The site on this target, the large subunit of the splicing factor U2 snRNP auxiliary factor from Betaproteobacteria, mixes oily and polar chemistry. Leucine and phenylalanine side chains lie among amides and carboxylates, so a binder must cover nonpolar surface without cutting polar groups off from hydrogen-bonding partners. The binder here is a nanobody, numbered sequentially along its chain. All structures and outcomes are computational predictions, and none was measured at the bench.

Target sequence: MATIFISSLPFRADEAFIRNLFSPFGRVVSVDLHADWVNPTHEPYAYVDLETSDPKLAVDALDGQKFGQNHIRVHKRVILPTSPVKAV

Starting nanobody: ELQLVESGGGLVQAGGSLTVSCAASGRTTGINLMGWSRQAPGKERELVAVITNDGKITYADTVKGRFTISRDNAKNTLYLQMNSLKPEDTAMYYCAAIVDNEGGSVYWGQGTQVTVSG

Here is the predicted structure of the unmutated complex.
């Protein structure tokens, strides 16, 4: 299972849109959508838990695709190291 | 409304080649990408190959170098040329399309069976 971040979504994007979008790539386990439908300048974003053997394929296929006036951004959730050096 | 119909499946020997096709009809405007997924008995459906409307092509690692996706825009037909086929490629092959319309829509075909023997 992989967590995928998607952003620059269309203003009216909802969970159904996101589930549909990822459905060719695997089983959508959960969607954590952050949207503000009152503010038309807000670009919704979401975290998607996708059960797939090839999460890179989903990222590569969807990143940069146009929906409405938006080019969506998609990438695997990046866990930035906060303490990368470990004592031996 | 967009309809997808696959064809060209069949029985082929290991090491052989086969091309499957997906004819798109009805409302064919606004397709952002098309792709092939497959499902073997007892396994989850897995994506095989994708082509976007701007021509970006992506393959699953398991088929890279053996499979070629292509599209004929004049005929609204998607192809998957499968070479060097292996028994593990045996599956129902499904065409999919993602369409930029009212919140985005995904369409699936009914599938075409590919069986690789030997």
């Amino acid at each position: 299972m992989a967590t995928i971040f998607i952003s620059s979504l269309p203003f009216r994007a909802d969970e159904a849109f996101i589930r549909n979008l990822f459905s060719p790539f695997g089983r959508v386990v959960s969607v954590d959508l952050h949207a503000d439908w009152v503010n038309p300048t807000h670009e919704p974003y979401a975290y998607v838990d996708l059960e797939t053997s090839d999460p890179k394929l989903a990222v590569d296929a969807l990143d940069g695709q146009k929906f409405g006036q938006n080019h969506i951004r998609v990438h695997k959730r990046v866990i930035l190291p906060t303490s990368p050096v470990k004592a031996v | 409304e967009l309809q997808l119909v696959e064809s060209g499946g069949g029985l082929v020997q290991a090491g052989g080649s086969l091309t499957v096709s997906c004819a798109a009809s009805g409302r064919t405007t606004g397709i952002n990408l098309m792709g092939w997924s497959r499902q073997a008995p007892g396994k989850e459906r897995e994506l095989v190959a994708v082509i976007t409307n701007d021509g970006k092509i992506t393959y699953a690692d398991t088929v890279k170098g053996r499979f070629t996706i292509s599209r004929d825009n004049a005929k609204n037909t998607l192809y998957l040329q499968m070479n060097s086929l292996k028994p593990e490629d045996t599956a129902m092959y499904y065409c999919a399309a993602i369409v930029d319309n009212e919140g985005g829509s995904v369409y699936w075909g009914q599938g075409t069976q590919v069986t690789v023997s030997g």

Each design is made from, and compared with, the best one so far, called the incumbent.

## Design 1: positions 100, 104 and 106

CDR3 receives Asp100 to Glu, Gly104 to Tyr and Val106 to Ile. Asp100 touches target Phe67 and hydrogen-bonds to the Gly68 backbone, Gly104 grazes target Phe17, Asn20 and Phe67, and Val106 meets target Asn20 and Pro24. The design scores below the start. It has no reliable pose; the larger side chains may crowd the loop.

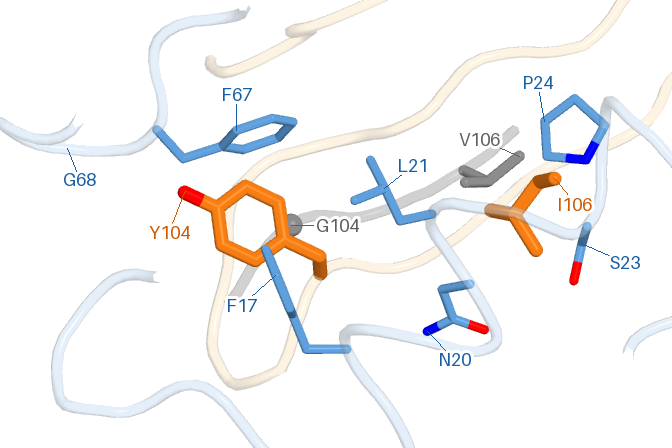
Gly104 to Tyr and Val106 to Ile near target Phe17, Asn20 and Pro24, with old side chains gray, new ones orange and target residues blue. Throughout, dashed lines are the polar contacts of just the one model drawn; the text goes by what most predictions agree on, which may be fewer bonds.

## Design 2: positions 33, 99 and 100

The substitutions are Leu33 to Tyr, Val99 to Met and Asp100 to Phe. Leu33 touches target Ala61, Val99 has no stable partner, and Asp100 engages target Phe67 and Gly68. Predicted affinity falls. Placement is uncertain, though phenylalanine cannot reproduce aspartate's side-chain hydrogen bonding, which may contribute.

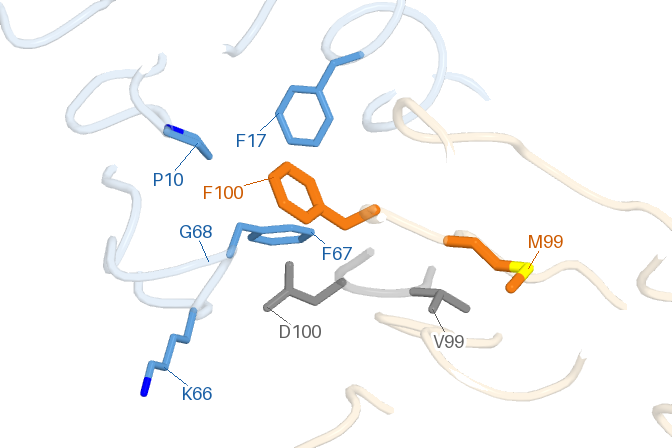
Asp100 to Phe and Val99 to Met near target Phe67 and Gly68.

## Design 3: positions 59 and 106

Tyr59 to Asn alters a residue that brushes target Leu57, and Val106 to Tyr one that rests against target Asn20 and Pro24. This is a poorer predicted binder. Without a dependable pose, the contacts offer no explanation.

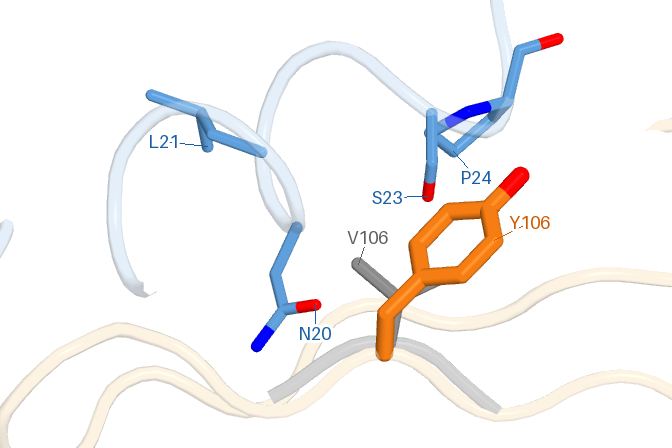
Val106 to Tyr, overlaid on the incumbent's pose, near target Asn20 and Pro24.

## Design 4: position 56

Binder Lys56 to Asp reverses the charge of a CDR2 residue that lies against target Asp60 and hydrogen-bonds to its backbone. The modelled interface deteriorates. No clear pose emerges, but a carboxylate would plausibly be repelled by target Asp60 and nearby Asp63.

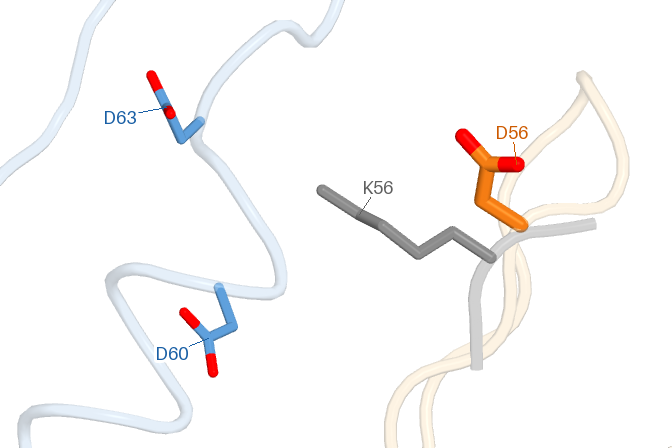
Lys56 to Asp beside target Asp60 and Asp63.

## Design 5: positions 53 and 56

Asn53 to Leu, at a position without lasting contacts, accompanies Lys56 to Val, at the contact with target Asp60. The pair scores below the incumbent. Its pose is unresolved. Valine is uncharged, so losing lysine's reach and amino group may be costly even without repulsion, although Leu53 could also be responsible.

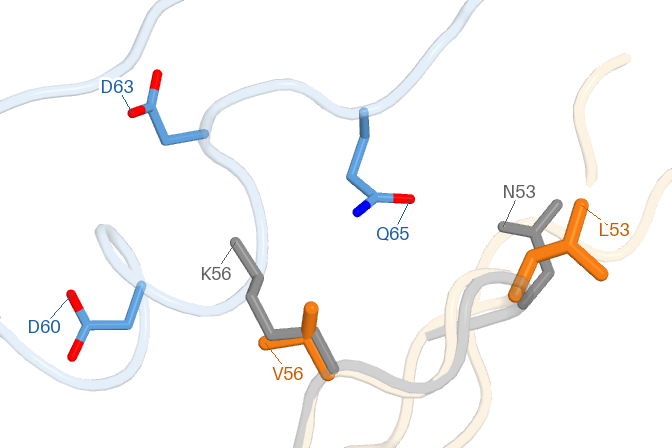
Lys56 to Val and Asn53 to Leu near target Asp60, Asp63 and Gln65.

## Design 6: position 98

Ile98 to Val trims one carbon from a CDR3 side chain that touches target Leu21, Pro24 and Phe67. Predicted affinity drops. The variant cannot be placed with confidence, but this lone substitution suggests that the nonpolar patch needs isoleucine's full length.

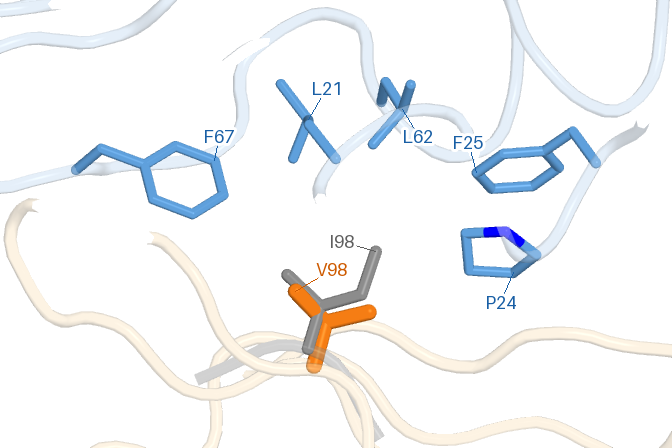
Ile98 to Val near target Leu21, Pro24 and Phe67.

## Design 7: positions 56, 103 and 104

Lys56 to Tyr is combined with Gly103 to Tyr and Gly104 to Met. The lysine bonds to target Asp60, while both glycines skim target Phe17. The result is a poorer predicted binder, and the start remains the incumbent. With no settled pose, the cost could lie in the missing lysine, the bulkier loop or both.

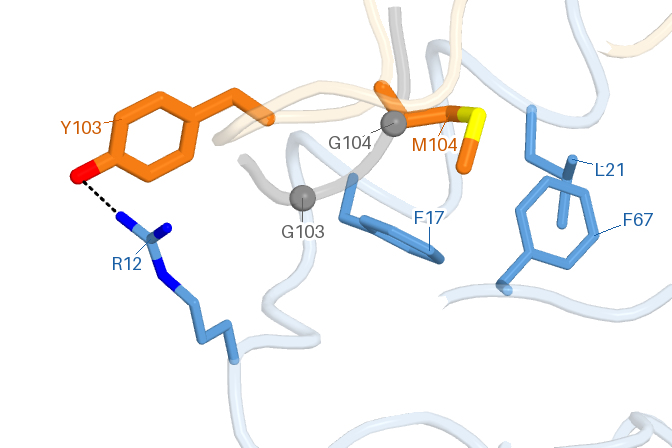
Gly104 to Met and Gly103 to Tyr near target Arg12, Phe17 and Phe67.

## Design 8: position 104

Gly104 to Leu is made alone, where glycine only grazes target Phe17, Asn20 and Phe67. Predicted affinity rises sharply, and this design becomes the incumbent.

Leu104 nestles against target Phe17, Leu21 and Phe67, and its backbone hydrogen-bonds to Asn20. It probably buries hydrophobic surface that glycine leaves uncovered. The earlier tyrosine and methionine came with other substitutions, so their own fit is unknown. Elsewhere, binder Leu33 and Val50 reach target Phe25, binder Thr52 bonds to target Gln65, and binder Asp61 no longer sits close to the like-charged target Asp54. Binder Ile98 gives up target Phe67, and Asp100 its bond to target Gly68.

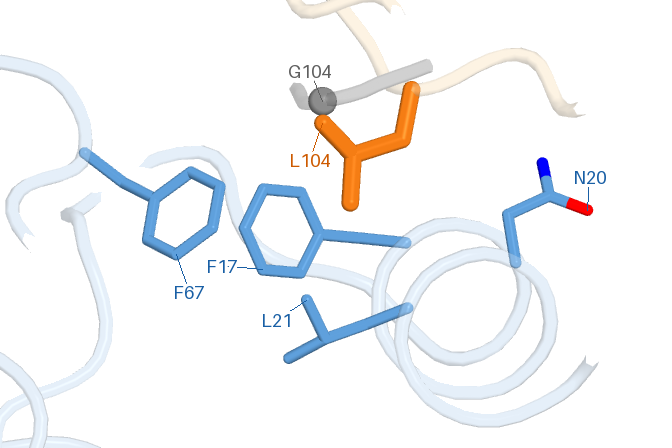
Gly104 to Leu among target Phe17, Asn20, Leu21 and Phe67.

## Design 9: positions 33 and 56

Leu33 to Trp and Lys56 to Phe replace residues that now, respectively, touch target Phe25 and bond to the backbone of target Asp60 and Asp63. The design scores far below the incumbent. Trp33 contacts target Pro24 and Phe25, and Phe56 leans on Asp60 without hydrogen bonds. Binder Val50 also loses Phe25, and Thr52 its bond to Gln65, suggesting that the rings sacrifice polar contacts and disturb their neighbors.

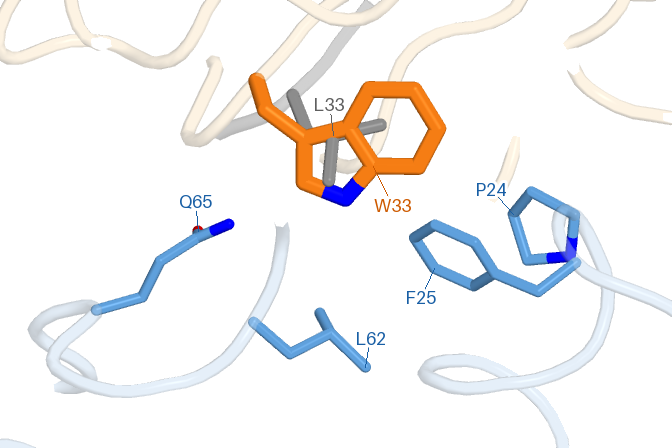
Leu33 to Trp beside target Pro24 and Phe25.

## Design 10: positions 33, 104 and 106

This design carries Leu33 to Pro, Leu104 to Asp and Val106 to Leu. On the target, the first site touches Phe25, the second Phe17, Leu21 and Phe67, and the third Asn20. The modelled interface deteriorates severely, leaving no trustworthy pose. Forcing a charge into the hydrophobic patch is a likely cause, and proline may also distort CDR1.

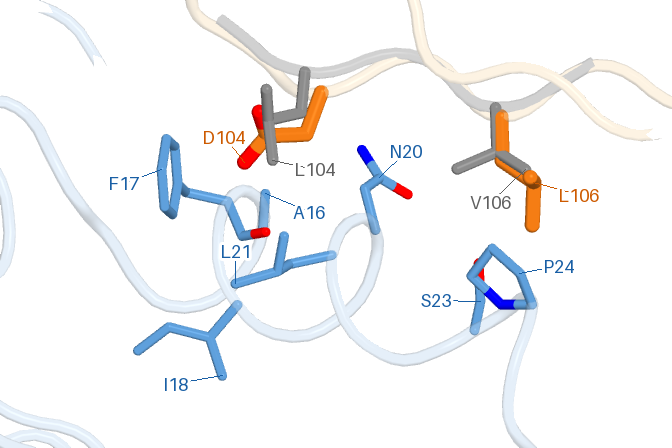
Leu104 to Asp and Val106 to Leu, overlaid on the incumbent's pose, near target Phe17, Asn20 and Leu21.

## Design 11: positions 33, 50 and 58

Leu33 to Thr, Val50 to Gln and Thr58 to Met change residues that together cover target Phe25, Leu57, Asp60 and Ala61. Predicted affinity falls steeply. The geometry is uncertain, but polar groups may suit Phe25 poorly, and methionine may be too long at position 58.

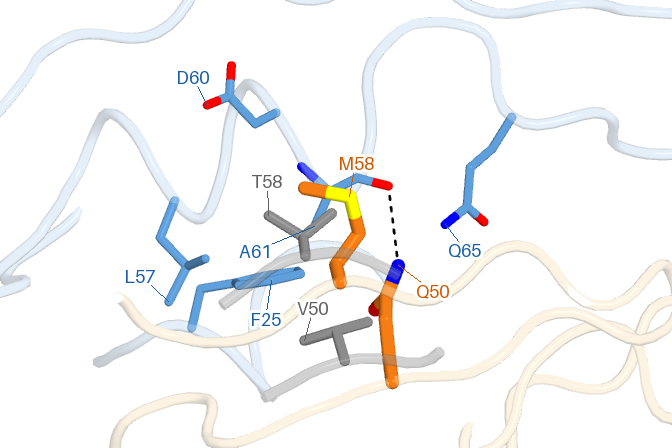
Thr58 to Met and Val50 to Gln near target Phe25, Leu57 and Ala61.

## Design 12: position 106

Val106 to Asn puts an amide where valine touches target Asn20. It scores below the incumbent. Yet Asn106 hydrogen-bonds to target Ser23 and to both the side chain and backbone of Asn20, and it reaches Pro24. These bonds may fail to repay the cost of stripping water from the amide.

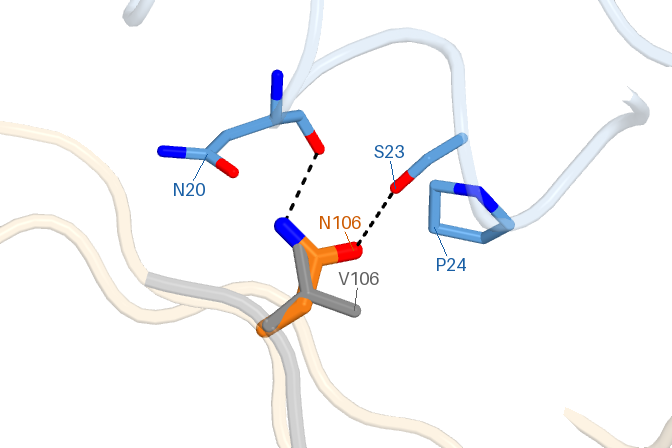
Val106 to Asn beside target Asn20, Ser23 and Pro24.

## Design 13: positions 52 and 102

Thr52 to Met replaces a residue that touches and hydrogen-bonds to target Gln65, while Glu102 to Gly removes a side chain with no regular partner. The modelled interface improves, and both substitutions are carried forward. Met52 lies against Gln65 without the bond, Gly102 makes no consistent contact, and binder Val50 loses target Phe25 and Ala61. The contacts do not explain the gain, and neither substitution can be credited alone.

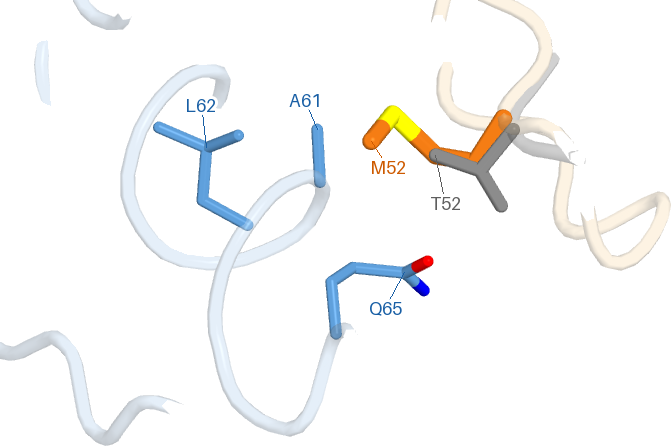
Thr52 to Met near target Ala61, Leu62 and Gln65.

## Design 14: positions 32 and 33

In CDR1, Asn32 to Trp and Leu33 to Glu alter the contacts with target Phe67 and Phe25, respectively. This is a far poorer predicted binder, with no credible pose. A carboxylate facing Phe25, an oversized ring at position 32, or both could account for it.

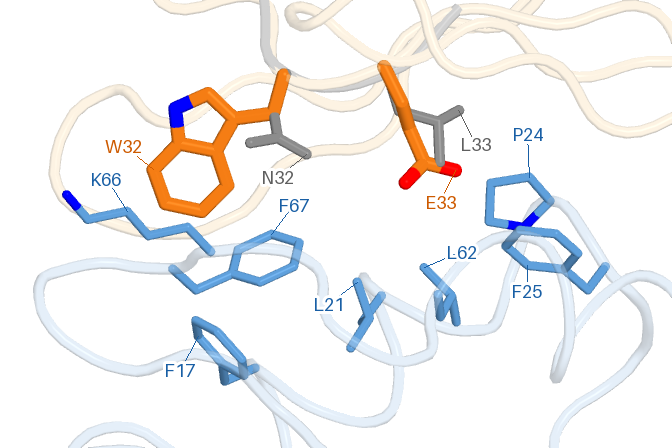
Asn32 to Trp and Leu33 to Glu, overlaid on the incumbent's pose, near target Phe25 and Phe67.

## Design 15: position 58

Thr58 to Ser removes a methyl group from a residue touching target Leu57, Asp60 and Ala61. Predicted affinity is essentially unchanged, and the incumbent keeps threonine. Ser58 retains only Ala61, while binder Leu47 gains target Pro24, and binder Asp61 forms a backbone hydrogen bond to target Asp54, bringing like charges close. The gains and losses appear to cancel.

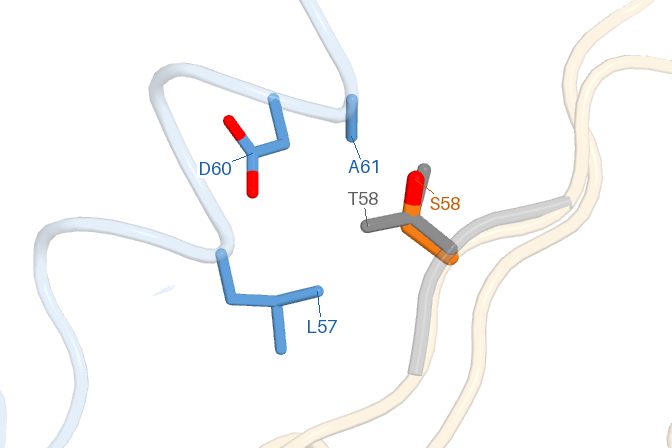
Thr58 to Ser beside target Leu57, Asp60 and Ala61.

## Design 16: positions 32, 52 and 99

Asn32 to Phe, Met52 to Leu and Val99 to Ile are made together. Asn32 touches target Phe67, Met52 meets target Gln65, and Val99 has no persistent contact. The design scores above the incumbent and replaces it.

Phe32 spans target Leu21, Leu62, Gln65 and Phe67. Leu52 keeps the Gln65 contact, Ile99 remains without a partner, and binder Leu104 loses Phe67. The ring's broader nonpolar coverage is a plausible source of the gain, though no variant isolates it.

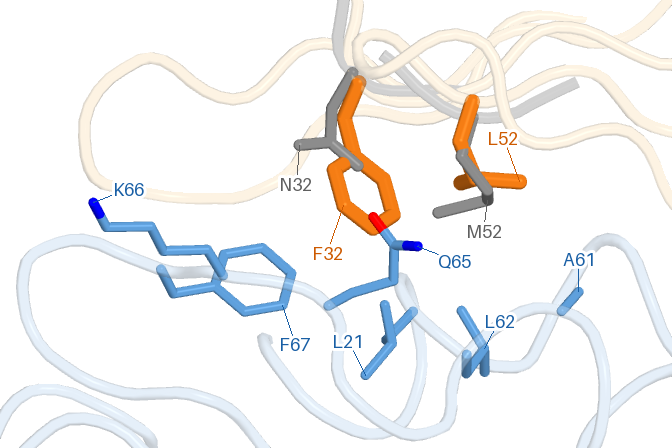
Asn32 to Phe and Met52 to Leu near target Leu21, Leu62, Gln65 and Phe67.

## Design 17: positions 32 and 98

Phe32 to Tyr adds a hydroxyl to the ring lying against target Leu21, Leu62, Gln65 and Phe67, and Ile98 to Arg changes the contact with target Leu21 and Pro24. The modelled interface deteriorates greatly. No firm pose is found, but both substitutions probably bring polar groups into surroundings that cannot satisfy them.

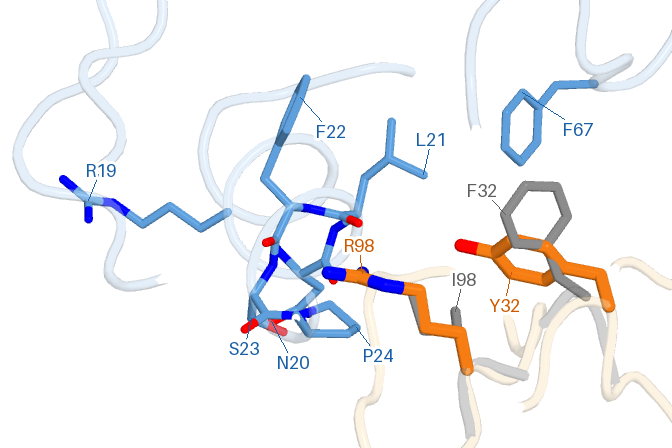
Ile98 to Arg and Phe32 to Tyr, overlaid on the incumbent's pose, near target Leu21, Pro24 and Phe67.

## The resulting interface

Design 16 is the best overall, a far better predicted binder than the start, with a confidently modelled interface. It carries Asn32 to Phe, Thr52 to Leu, Val99 to Ile, Glu102 to Gly and Gly104 to Leu.

Final nanobody: ELQLVESGGGLVQAGGSLTVSCAASGRTTGIFLMGWSRQAPGKERELVAVILNDGKITYADTVKGRFTISRDNAKNTLYLQMNSLKPEDTAMYYCAAIIDNGGLSVYWGQGTQVTVSG

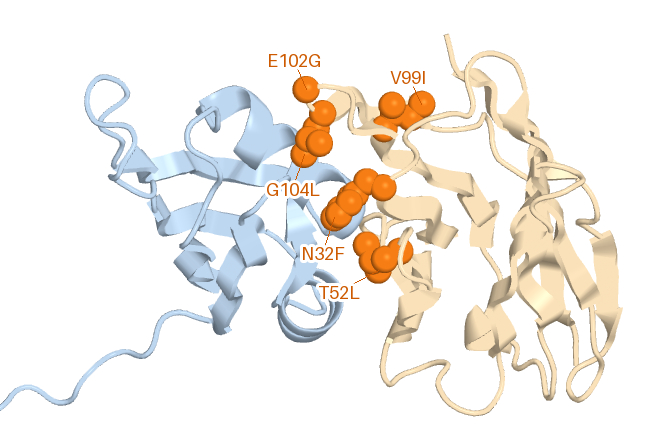
The final complex, with the target pale blue, the binder pale orange and side chains that differ from the start as orange spheres.

The predictions favor well-fitted nonpolar side chains over the target's helices. The clearest cases are binder Leu104, against target Phe17 and Leu21, and binder Ile98, against target Leu21 and Pro24. Phe32 extends this cover to target Leu62 and Phe67, Leu33 and framework Leu47 share target Phe25, and framework Trp108 meets target Pro24. Leucine is accommodated at position 52, valine is preferred to asparagine at 106, and either threonine or serine serves at 58.

Among polar contacts, the predictions favor keeping binder Lys56, which bonds to the backbone of target Asp60. In the final model, target Arg12 also forms a salt bridge with binder Asp100 and a hydrogen bond with the Gly102 backbone, and binder Asp54 bonds to target Gln65. Like charges remain close, untested, between binder Glu44 and target Glu51 and between binder Lys64 and target Lys56.

The predictions disfavor an acid at binder position 56, a shortened side chain at 98 and, on the evidence of combined substitutions only, charges at 33, 98 or 104 and a bulky ring at 33.